Antibody recognition of a regulatory protein from Eubacteriales

The target was a regulatory protein from bacteria of the order Eubacteriales, or possibly one domain of it.

Target sequence: MYMKLIDVGFGNSVSADRIVAIVTTDSLPIRRMIQDAKDTGRAIDVTCGKKTLAVLITDSDHLILSADDVESIKSKLTDN

The binder was an antibody Fv with these starting heavy and light chains: VH: QVQLQQWGAGLLKPSETLSLTCAVYGGSVSDSDWSWIRQPPGKGLEWIGEIELGEMKKYNPSLKSRVTMSVDTSKNQFSLKVSSVTAADTAVYFCARVVYKYNYFDVWGKGTTVTVSS VL: QSVLTQPPSASGTPGQRVSISCSGSSSNLRRADVWWYQQLPGTAPKLLIFKNNKRPSGVPDRFSGSKSGTSASLAISGLRSEDEADYYCAAYKESWGPPVFGTGTKVTVL

Structure prediction before any mutation:
């Protein structure tokens, strides 16, 4: 596969090759990073109003906010 | 087991500042999210605000201009202040722990009754 | 803050099933999960249901939650006298916004 897309919830997908990190929201640095991304227009909220459980950090410095948990997203990346 | 003990002055005059404190036992104030929630007599619950991981603060927009929350990590406590109180601020005030992942309040203080006289 | 509307009261006799609705604007509830809290007289609220239909440990299975579109419901089957309490729904409008509580329902056991 040249480009793998992974589901991040509610019919949204992201290119696996563009993901630098997948992190939980359990730490203050990550929560600050989310707020900064929102304030600067770099947050892509695909939670559809549900709680953010995972943050996908992209190589374009955007944050994708997913309501799927980190383990669920990680399993999609390693599934093959 | 986390337990919460709360206290503060229960009788205020209009224009005074409400000040409440909640002490955390069996855990660290910096390791969890915490909230203040109030309930006017015979009425429903109103969320006042939340302190995330002992530092980041979020406030109910309808109260934001009058509300300040703070943390004292050395005492393992968090606090609420509501300035310029009126009779509308009469309520039972609760502190609570937020379970972020499942987004609910799992540990509550016993409540502090606050009455603002006329 | 937005309001979630509940009936002010509901009642039943022991052994009956009582249902409590929770509704808001269509955009508030269509995508949102719903929580339910029980408040016994003189006490702090206690979580009964989270994320629409999940029970925390220690909550009897006669308490159940459901959600369809813009409406959510709490059901109490096999009603008991100790279920006489106030019940509140709650939801989040945004992923990191404040919770919104329902108006509350007083359940009376006749």
């Amino acid at each position: 596969m040249y480009m793998k897309l992974i589901d991040v919830g509610f019919g949204n997908s992201v290119s696996a090759d563009r993901i630098v990190a997948i992190v939980t929201t359990d730490s203050l640095p990550i929560r600050r990073m989310i707020q900064d991304a929102k304030d600067t227009g770099r947050a892509i909220d695909v939670t559809c109003g549900k709680k953010t459980l995972a943050v996908l950090i992209t190589d374009s410095d955007h944050l994708i906010l997913s309501a799927d948990d980190v383990e669920s997203i990680k399993s999609k990346l390693t599934d093959n | 087991q986390v337990q919460l003990q709360q206290w503060g002055a229960g009788l205020l005059k209009p224009s005074e500042t409400l000040s409440l404190t909640c002490a955390v036992y069996g855990g660290s104030v910096s390791d969890s999210d915490w909230s203040w929630i109030r309930q006017p007599p015979g009425k429903g619950l109103e969320w006042i605000g939340e302190i995330e991981l002992g530092e980041m603060k979020k406030y109910n927009p309808s109260l934001k201009s009058r509300v300040t929350m703070s943390v004292d990590t050395s005492k393992n406590q968090f606090s609420l202040k509501v300035s310029s109180v009126t009779a509308a601020d009469t309520a039972v005030y609760f502190c609570a722990r937020v379970v972020y992942k499942y987004n609910y309040f799992d540990v509550w203080g016993k409540g502090t009754t606050v009455t603002v006289s006329s | 803050q937005s309001v979630l509307t509940q009936p002010p009261s509901a009642s039943g006799t022991p052994g009956q099933r009582v249902s409590i609705s929770c509704s808001g604007s269509s955009s508030n509830l269509r995508r949102a999960d719903v929580w339910w809290y029980q408040q016994l007289p003189g006490t702090a609220p206690k979580l009964l249901i989270f994320k629409n239909n999940k029970r925390p440990s220690g909550v009897p299975d006669r308490f159940s939650g459901s959600k369809s579109g813009t409406s959510a419901s709490l059901a109490i089957s096999g009603l008991r006298s100790e279920d006489e309490a106030d019940y509140y729904c709650a939801a989040y409008k945004e992923s990191w916004g404040p919770p919104v509580f329902g108006t509350g329902t007083k359940v009376t056991v006749l």

The site on the target comprised helix residues L28, R31, R32, Q35 and K38, strand residues D45 and L53, and loop residues F10, T25 to S27, T47 to T52 and D69. Numbering is sequential along each chain and follows no antibody scheme. Binder residues are always marked heavy or light, and unmarked residues belong to the target. All structures and binding outcomes here were computed, and none was measured. Each trial was compared with the parent sequence, meaning the best design up to that point.

Trial 1. The changes were M to L at heavy position 56, in CDR-H2, and S to N at light position 95, in CDR-L3. The methionine had rested against R31, R32 and Q35, while the serine had hydrogen-bonded to D45 and touched T47. Predicted binding was improved, and both changes were kept. The leucine lay against L28, R31 and R32, the asparagine only grazed C48 and G49, and light W96 eased away from K38. Better hydrophobic contact with L28 may have helped, although neither change was tested alone.

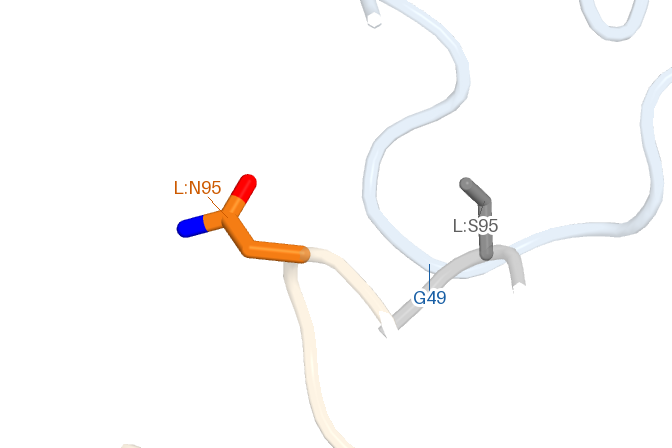
Light S95N near target G49, with the old binder laid onto the new pose (old side chain gray, new one orange, target residues blue). Here and below, any dashes link polar atoms that lie close in one sampled model; the text counts only contacts that most of the models share.

Trial 2. The change was W to D at light position 96, where the tryptophan had only brushed K38 and G49. The modelled interaction got stronger, and the aspartate was carried forward. It formed a salt bridge with K38, and neighbouring light N95 gained hydrogen bonds to K38, T47 and the K50 backbone. A small acid probably suited this lysine better than a bulky ring, and may have let the loop settle.

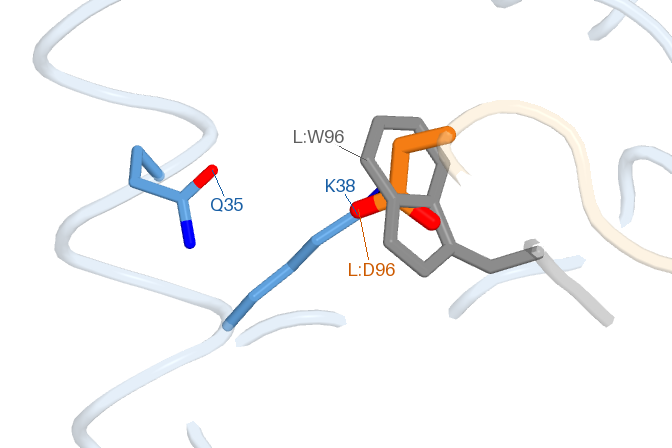
Light W96D with target Q35 and K38, the old binder superposed on the new pose.

Trial 3. K to R at heavy position 101, in CDR-H3, was paired with E to L at light position 94. The lysine had leaned on target L53, and the glutamate had scarcely reached G49. The pair was predicted to be helpful and entered the parent sequence. The arginine kept the contact with target L53 and added a salt bridge to D69, while heavy Y100 gained packing against target T52 and L53. Light L94 stayed peripheral, so the new bridge was a plausible but unproven explanation.

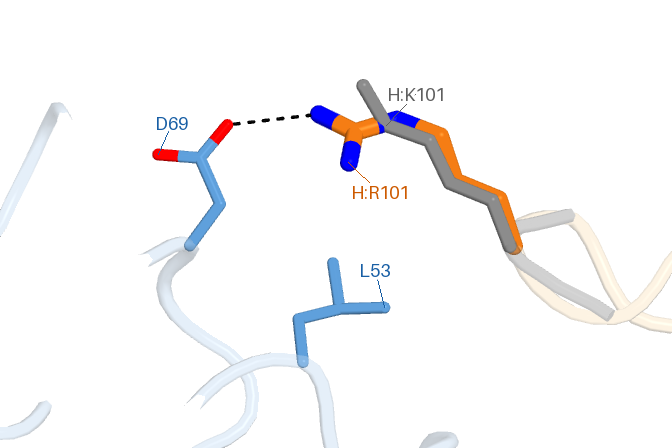
Heavy K101R with target L53 and D69.

Trial 4. This trial combined E to H at heavy position 55 with D to M at light position 96. The glutamate had touched L28 and paired with R32, and the aspartate had paired with K38. Predicted binding was greatly reduced. The histidine only skimmed Q35, the methionine found no stable partner, and the binder shifted so that heavy D31 met L28 and R32. Removing acids that faced the basic helix probably loosened the original arrangement.

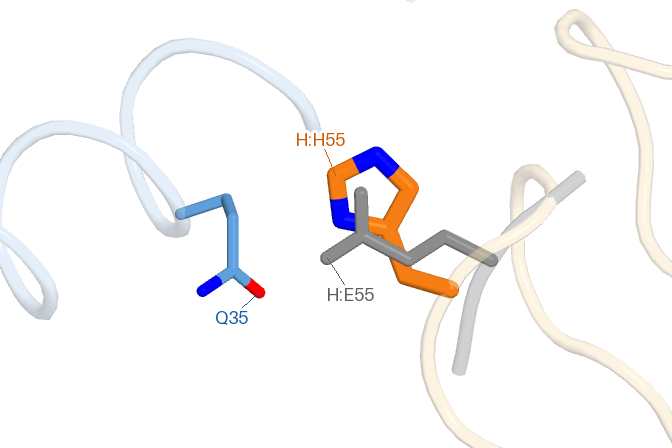
Heavy E55H near target Q35, the old binder superposed on the new pose.

Trial 5. The single change was L to I at heavy position 56, which had lain against L28, R31 and R32. Predicted binding was essentially unchanged, and the parent sequence kept its leucine. Isoleucine covered the same residues, suggesting that this position tolerated either branching pattern.

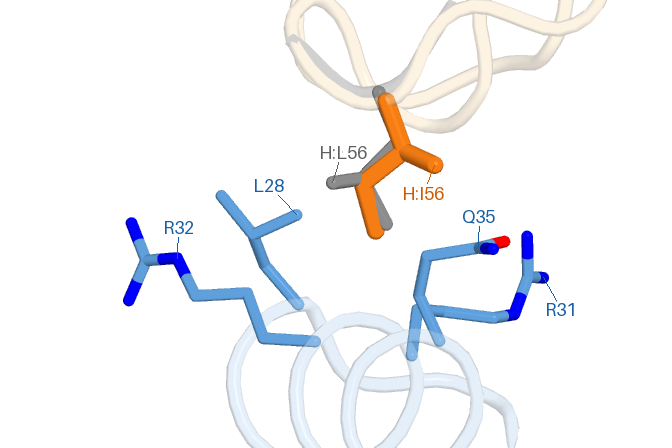
Heavy L56I with target L28, R31, R32 and Q35.

Trial 6. CDR-H3 received Y to W at heavy position 100 and R to K at heavy position 101. The tyrosine had sat among target R31, K51, T52 and L53, hydrogen-bonded to the T52 backbone, and the arginine had bridged to D69. The variant was predicted to bind far worse. The tryptophan contacted T25 and D26 instead of target T52 and L53, and the lysine made no bridge to D69. Either loss could have contributed.

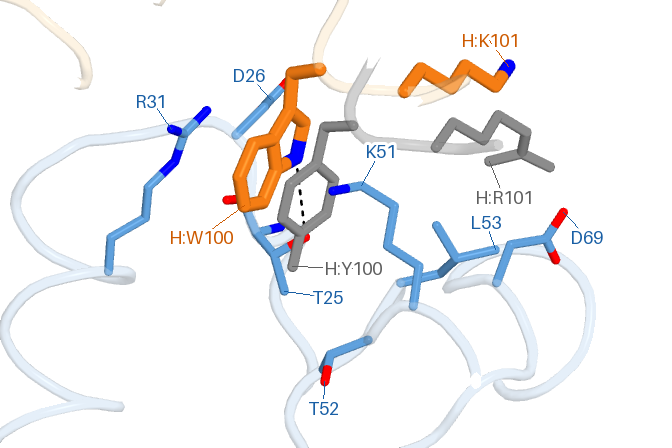
Heavy Y100W and R101K with target residues including T25, D26, T52 and D69.

Trial 7. Y to L at heavy position 100 came with N to D at heavy position 103. Both old residues had touched K51, with the tyrosine also bonding to the T52 backbone. The modelled interaction got much weaker. No reliable pose emerged, so contacts could not explain the result, though leucine lacks both the ring and the hydroxyl of tyrosine.

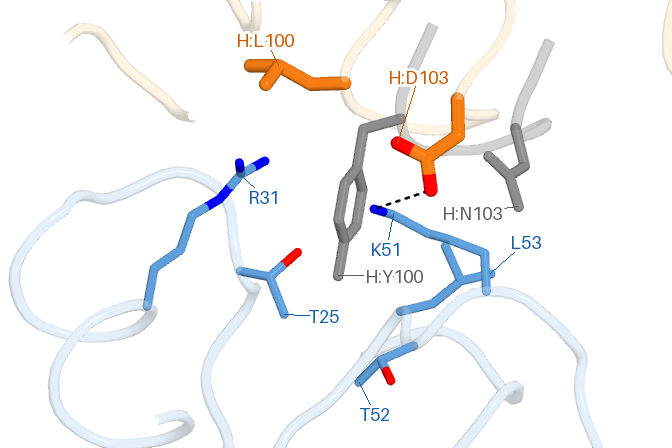
Heavy Y100L and N103D with target T25, R31, K51, T52 and L53.

Trial 8. The changes were D to E at heavy position 33, in CDR-H1, and N to Q at light position 95. The aspartate had paired with R31, and the asparagine had hydrogen-bonded to K38, D45, T47 and the K50 backbone. Together they were predicted to impair binding severely. The binder could not be placed with confidence. Each change added a methylene while keeping the functional group, which suggested that reach mattered at one or both positions.

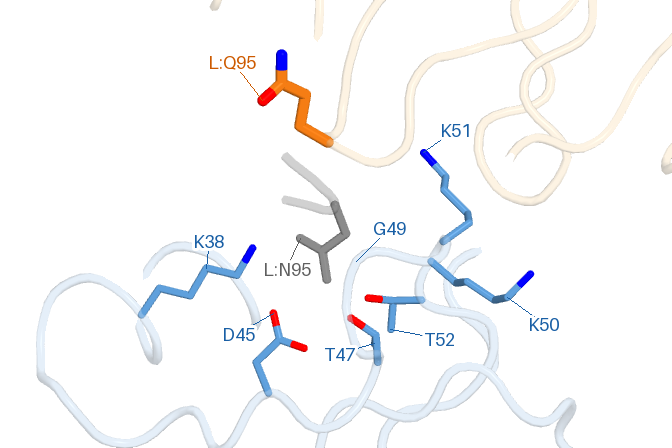
Light N95Q with target residues including K38, D45, T47 and K50.

Trial 9. L to I at heavy position 56 accompanied Y to W at heavy position 100. The leucine had covered L28, R31 and R32, and the tyrosine had bonded to the T52 backbone. Predicted binding was sharply reduced. The tryptophan again met T25 and D26 without bonding to T52, and the salt bridge from heavy E50 to K51 disappeared. Because the isoleucine alone had been harmless in trial 5, the larger ring was the likely cause.

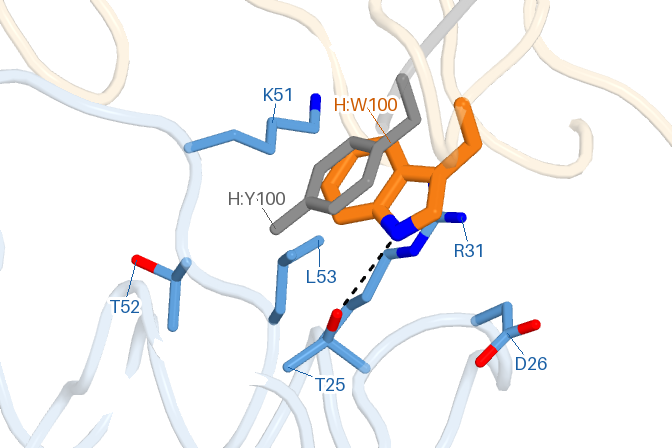
Heavy Y100W with target T25, D26, R31, K51, T52 and L53.

Trial 10. This variant carried E to D at heavy position 52 and Y to R at heavy position 100. The glutamate had formed a salt bridge with R31, and the tyrosine had lain against R31 and K51. The combination was predicted to be very harmful. With no dependable pose, the cause remained uncertain. The shorter acid may have missed R31, or the arginine may have been repelled by its basic surroundings.

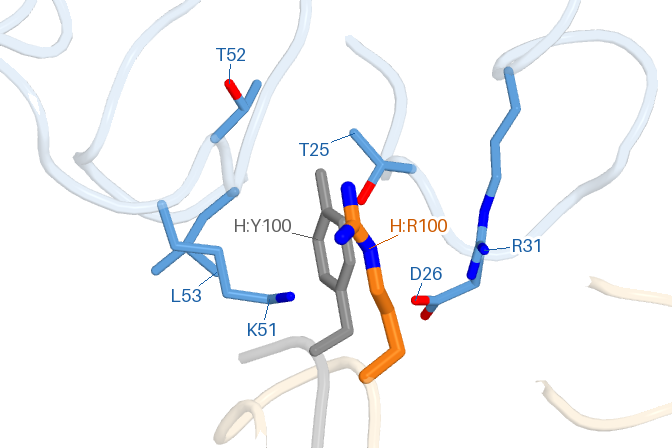
Heavy Y100R with target residues including R31, K51 and T52.

Trial 11. E to Q at heavy position 55 was joined by D to W at light position 33, in CDR-L1. These acids had paired with R32 and K50, respectively. The modelled interaction became far weaker. The glutamine hardly reached Q35, the tryptophan made no lasting contact, and the pose shifted, separating heavy E52 from R31. As in trial 4, lost charge pairing was a likely reason.

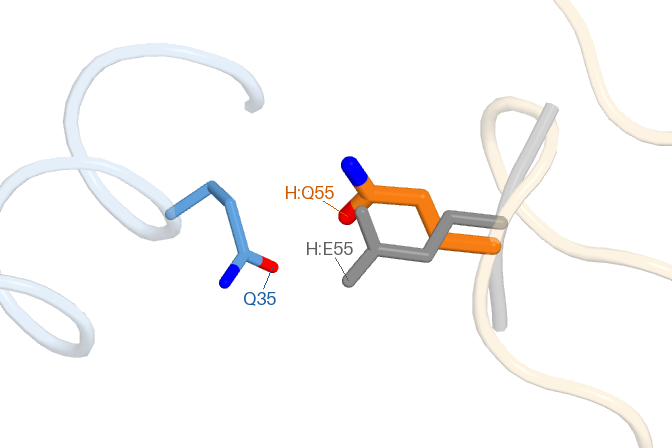
Heavy E55Q near target Q35, the old binder superposed on the new pose.

Trial 12. The changes were D to K at heavy position 33 and N to S at light position 95. The aspartate had bridged to R31, and the asparagine had bonded to K38, D45, T47 and the K50 backbone. This design was predicted to bind much worse, and its placement was uncertain. A lysine facing R31 would be expected to repel it, and serine probably could not span the asparagine's partners, but these effects were not separated.

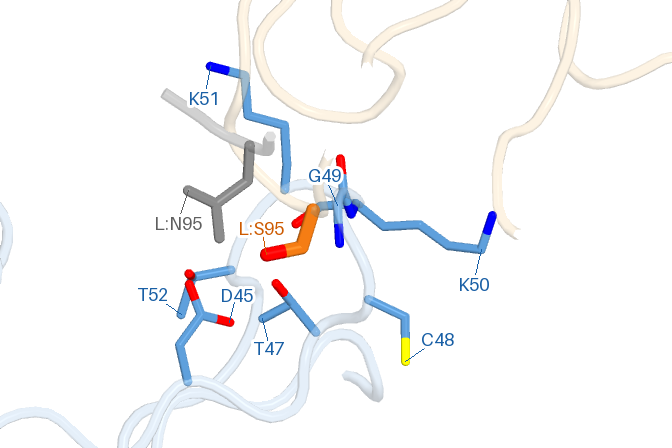
Light N95S with target residues including D45, T47 and K50, the variant laid onto the earlier design's pose.

Trial 13. Y to E at heavy position 100 was combined with R to Y at light position 31. The old tyrosine had contacted target R31, K51, T52 and L53, and the arginine had rested on F10. Predicted binding was greatly reduced. The glutamate formed salt bridges with R31 and K51, and light Y31 touched F10 and C48, but heavy E50 lost its bridge to K51. The new charge pairs apparently could not make up for the lost ring packing and backbone bond, though the light change may also have contributed.

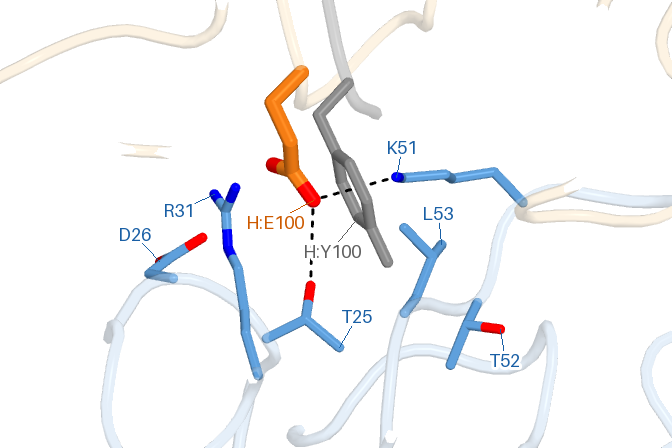
Heavy Y100E with target residues including R31, K51 and T52.

Trial 14. This trial paired Y to H at heavy position 100 with K to L at light position 93. The tyrosine had bonded to the T52 backbone, whereas the lysine had merely grazed G49. Predicted binding was reduced, though less severely than in the preceding trial. The histidine hydrogen-bonded to T25, R31 and K51 but not T52, and the leucine had no steady partner. A small polar ring may have been a partial substitute for tyrosine.

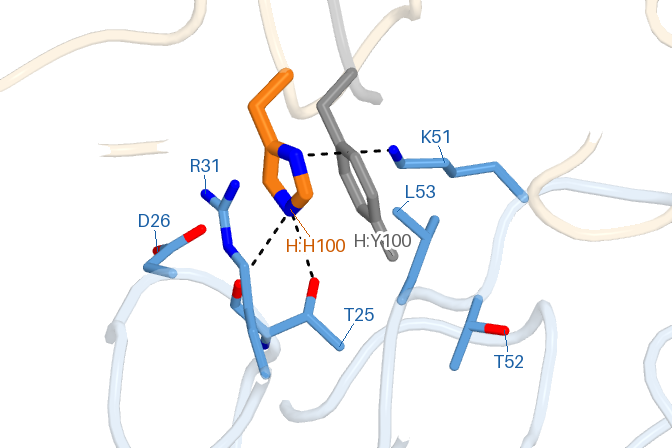
Heavy Y100H with target residues including T25, R31, K51 and T52.

Trial 15. L to I at heavy position 56 came with Y to F at heavy position 100. The leucine had lain on L28, R31 and R32, and the tyrosine had bonded to the T52 backbone. The pair was predicted to impair binding greatly. The isoleucine kept the leucine's contacts, but the phenylalanine lost target T52 and L53, and light N95 lost its bonds to K38 and T47. Given trial 5, the missing hydroxyl was the probable cause.

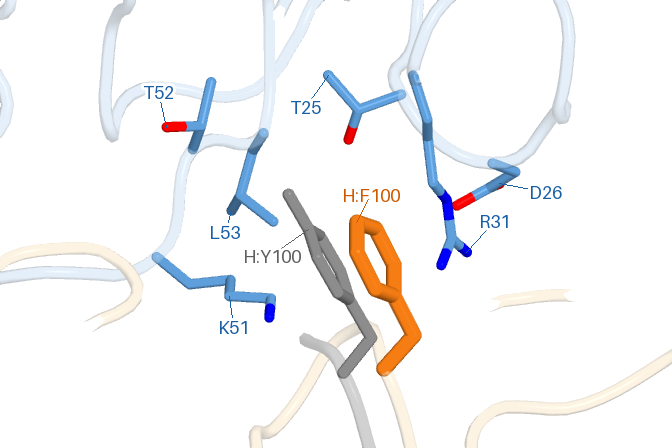
Heavy Y100F with target T25, D26, R31, K51, T52 and L53.

Trial 16. The sole change was L to I at heavy position 53, in CDR-H2, which had nestled against S27, L28 and R31. The modelled interaction got much weaker. The isoleucine retained only R31, the pose shifted, and heavy E52 and heavy E55 lost their salt bridges. Branching nearer the backbone presumably fitted poorly here, although the same substitution had been tolerated at heavy position 56.

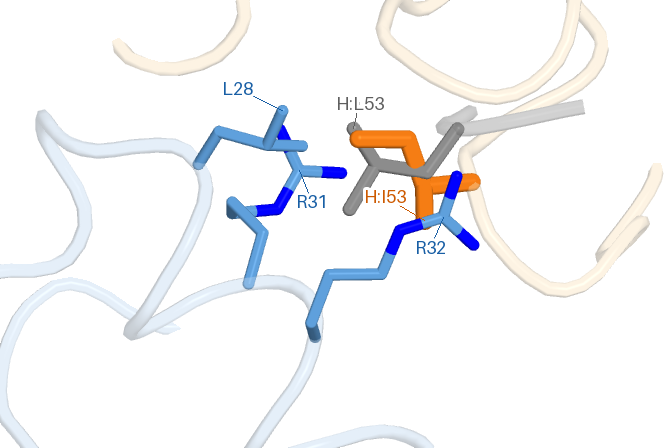
Heavy L53I with target L28, R31 and R32, the old binder superposed on the new pose.

Trial 17. The changes were E to R at heavy position 52 and N to Y at light position 95. The glutamate had paired with R31, and the asparagine had fitted against G49 and K50 amid its hydrogen bonds. The variant was predicted to bind far worse and yielded no trustworthy pose. Charge repulsion at R31 and crowding by the tyrosine were both plausible, but there were no contacts to confirm either.

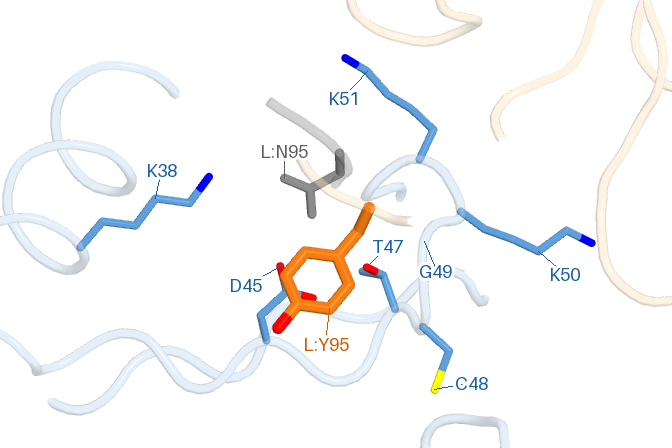
Light N95Y with target residues including K38, D45, G49 and K50.

The best design overall was that of trial 3, which was predicted to bind far better than the start. It carried heavy M56L and K101R together with light E94L, S95N and W96D.

Final sequence: VH: QVQLQQWGAGLLKPSETLSLTCAVYGGSVSDSDWSWIRQPPGKGLEWIGEIELGELKKYNPSLKSRVTMSVDTSKNQFSLKVSSVTAADTAVYFCARVVYRYNYFDVWGKGTTVTVSS VL: QSVLTQPPSASGTPGQRVSISCSGSSSNLRRADVWWYQQLPGTAPKLLIFKNNKRPSGVPDRFSGSKSGTSASLAISGLRSEDEADYYCAAYKLNDGPPVFGTGTKVTVL

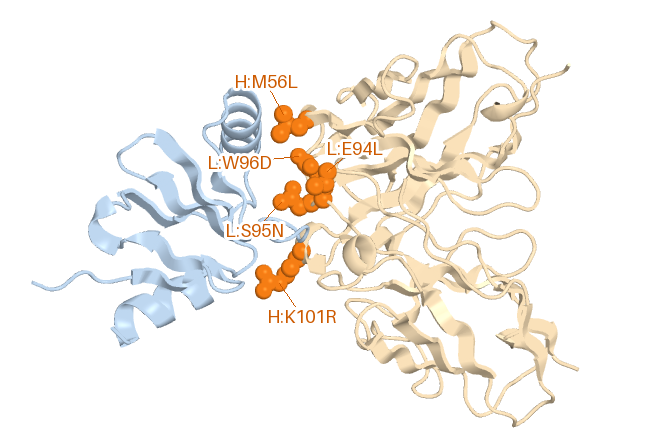
The final complex, with the target pale blue, the binder pale orange and side chains that differ from the start as orange spheres.

The predictions favored acids facing this largely basic site: heavy D33 and heavy E52 at R31, heavy E55 at R32, heavy E50 at K51, light D33 at K50 and light D96 at K38. Heavy R101 supplied the opposite charge for D69. Against the helix around L28 they favored aliphatic side chains, with leucine at heavy position 53 and either leucine or isoleucine at heavy position 56. Along the loop from T47 to T52 they favored precise hydrogen bonding, from asparagine at light position 95 and from tyrosine at heavy position 100, whose ring and hydroxyl both appeared to matter.

The predictions argued against replacing that tyrosine, even with another aromatic residue or an acid, and against isoleucine at heavy position 53. On the less direct evidence of paired changes, they also argued against neutralizing, reversing or resizing the bridging acids, and against exchanging light N95. Matching charge appeared to serve this target only when the side chain's length and shape fitted as well.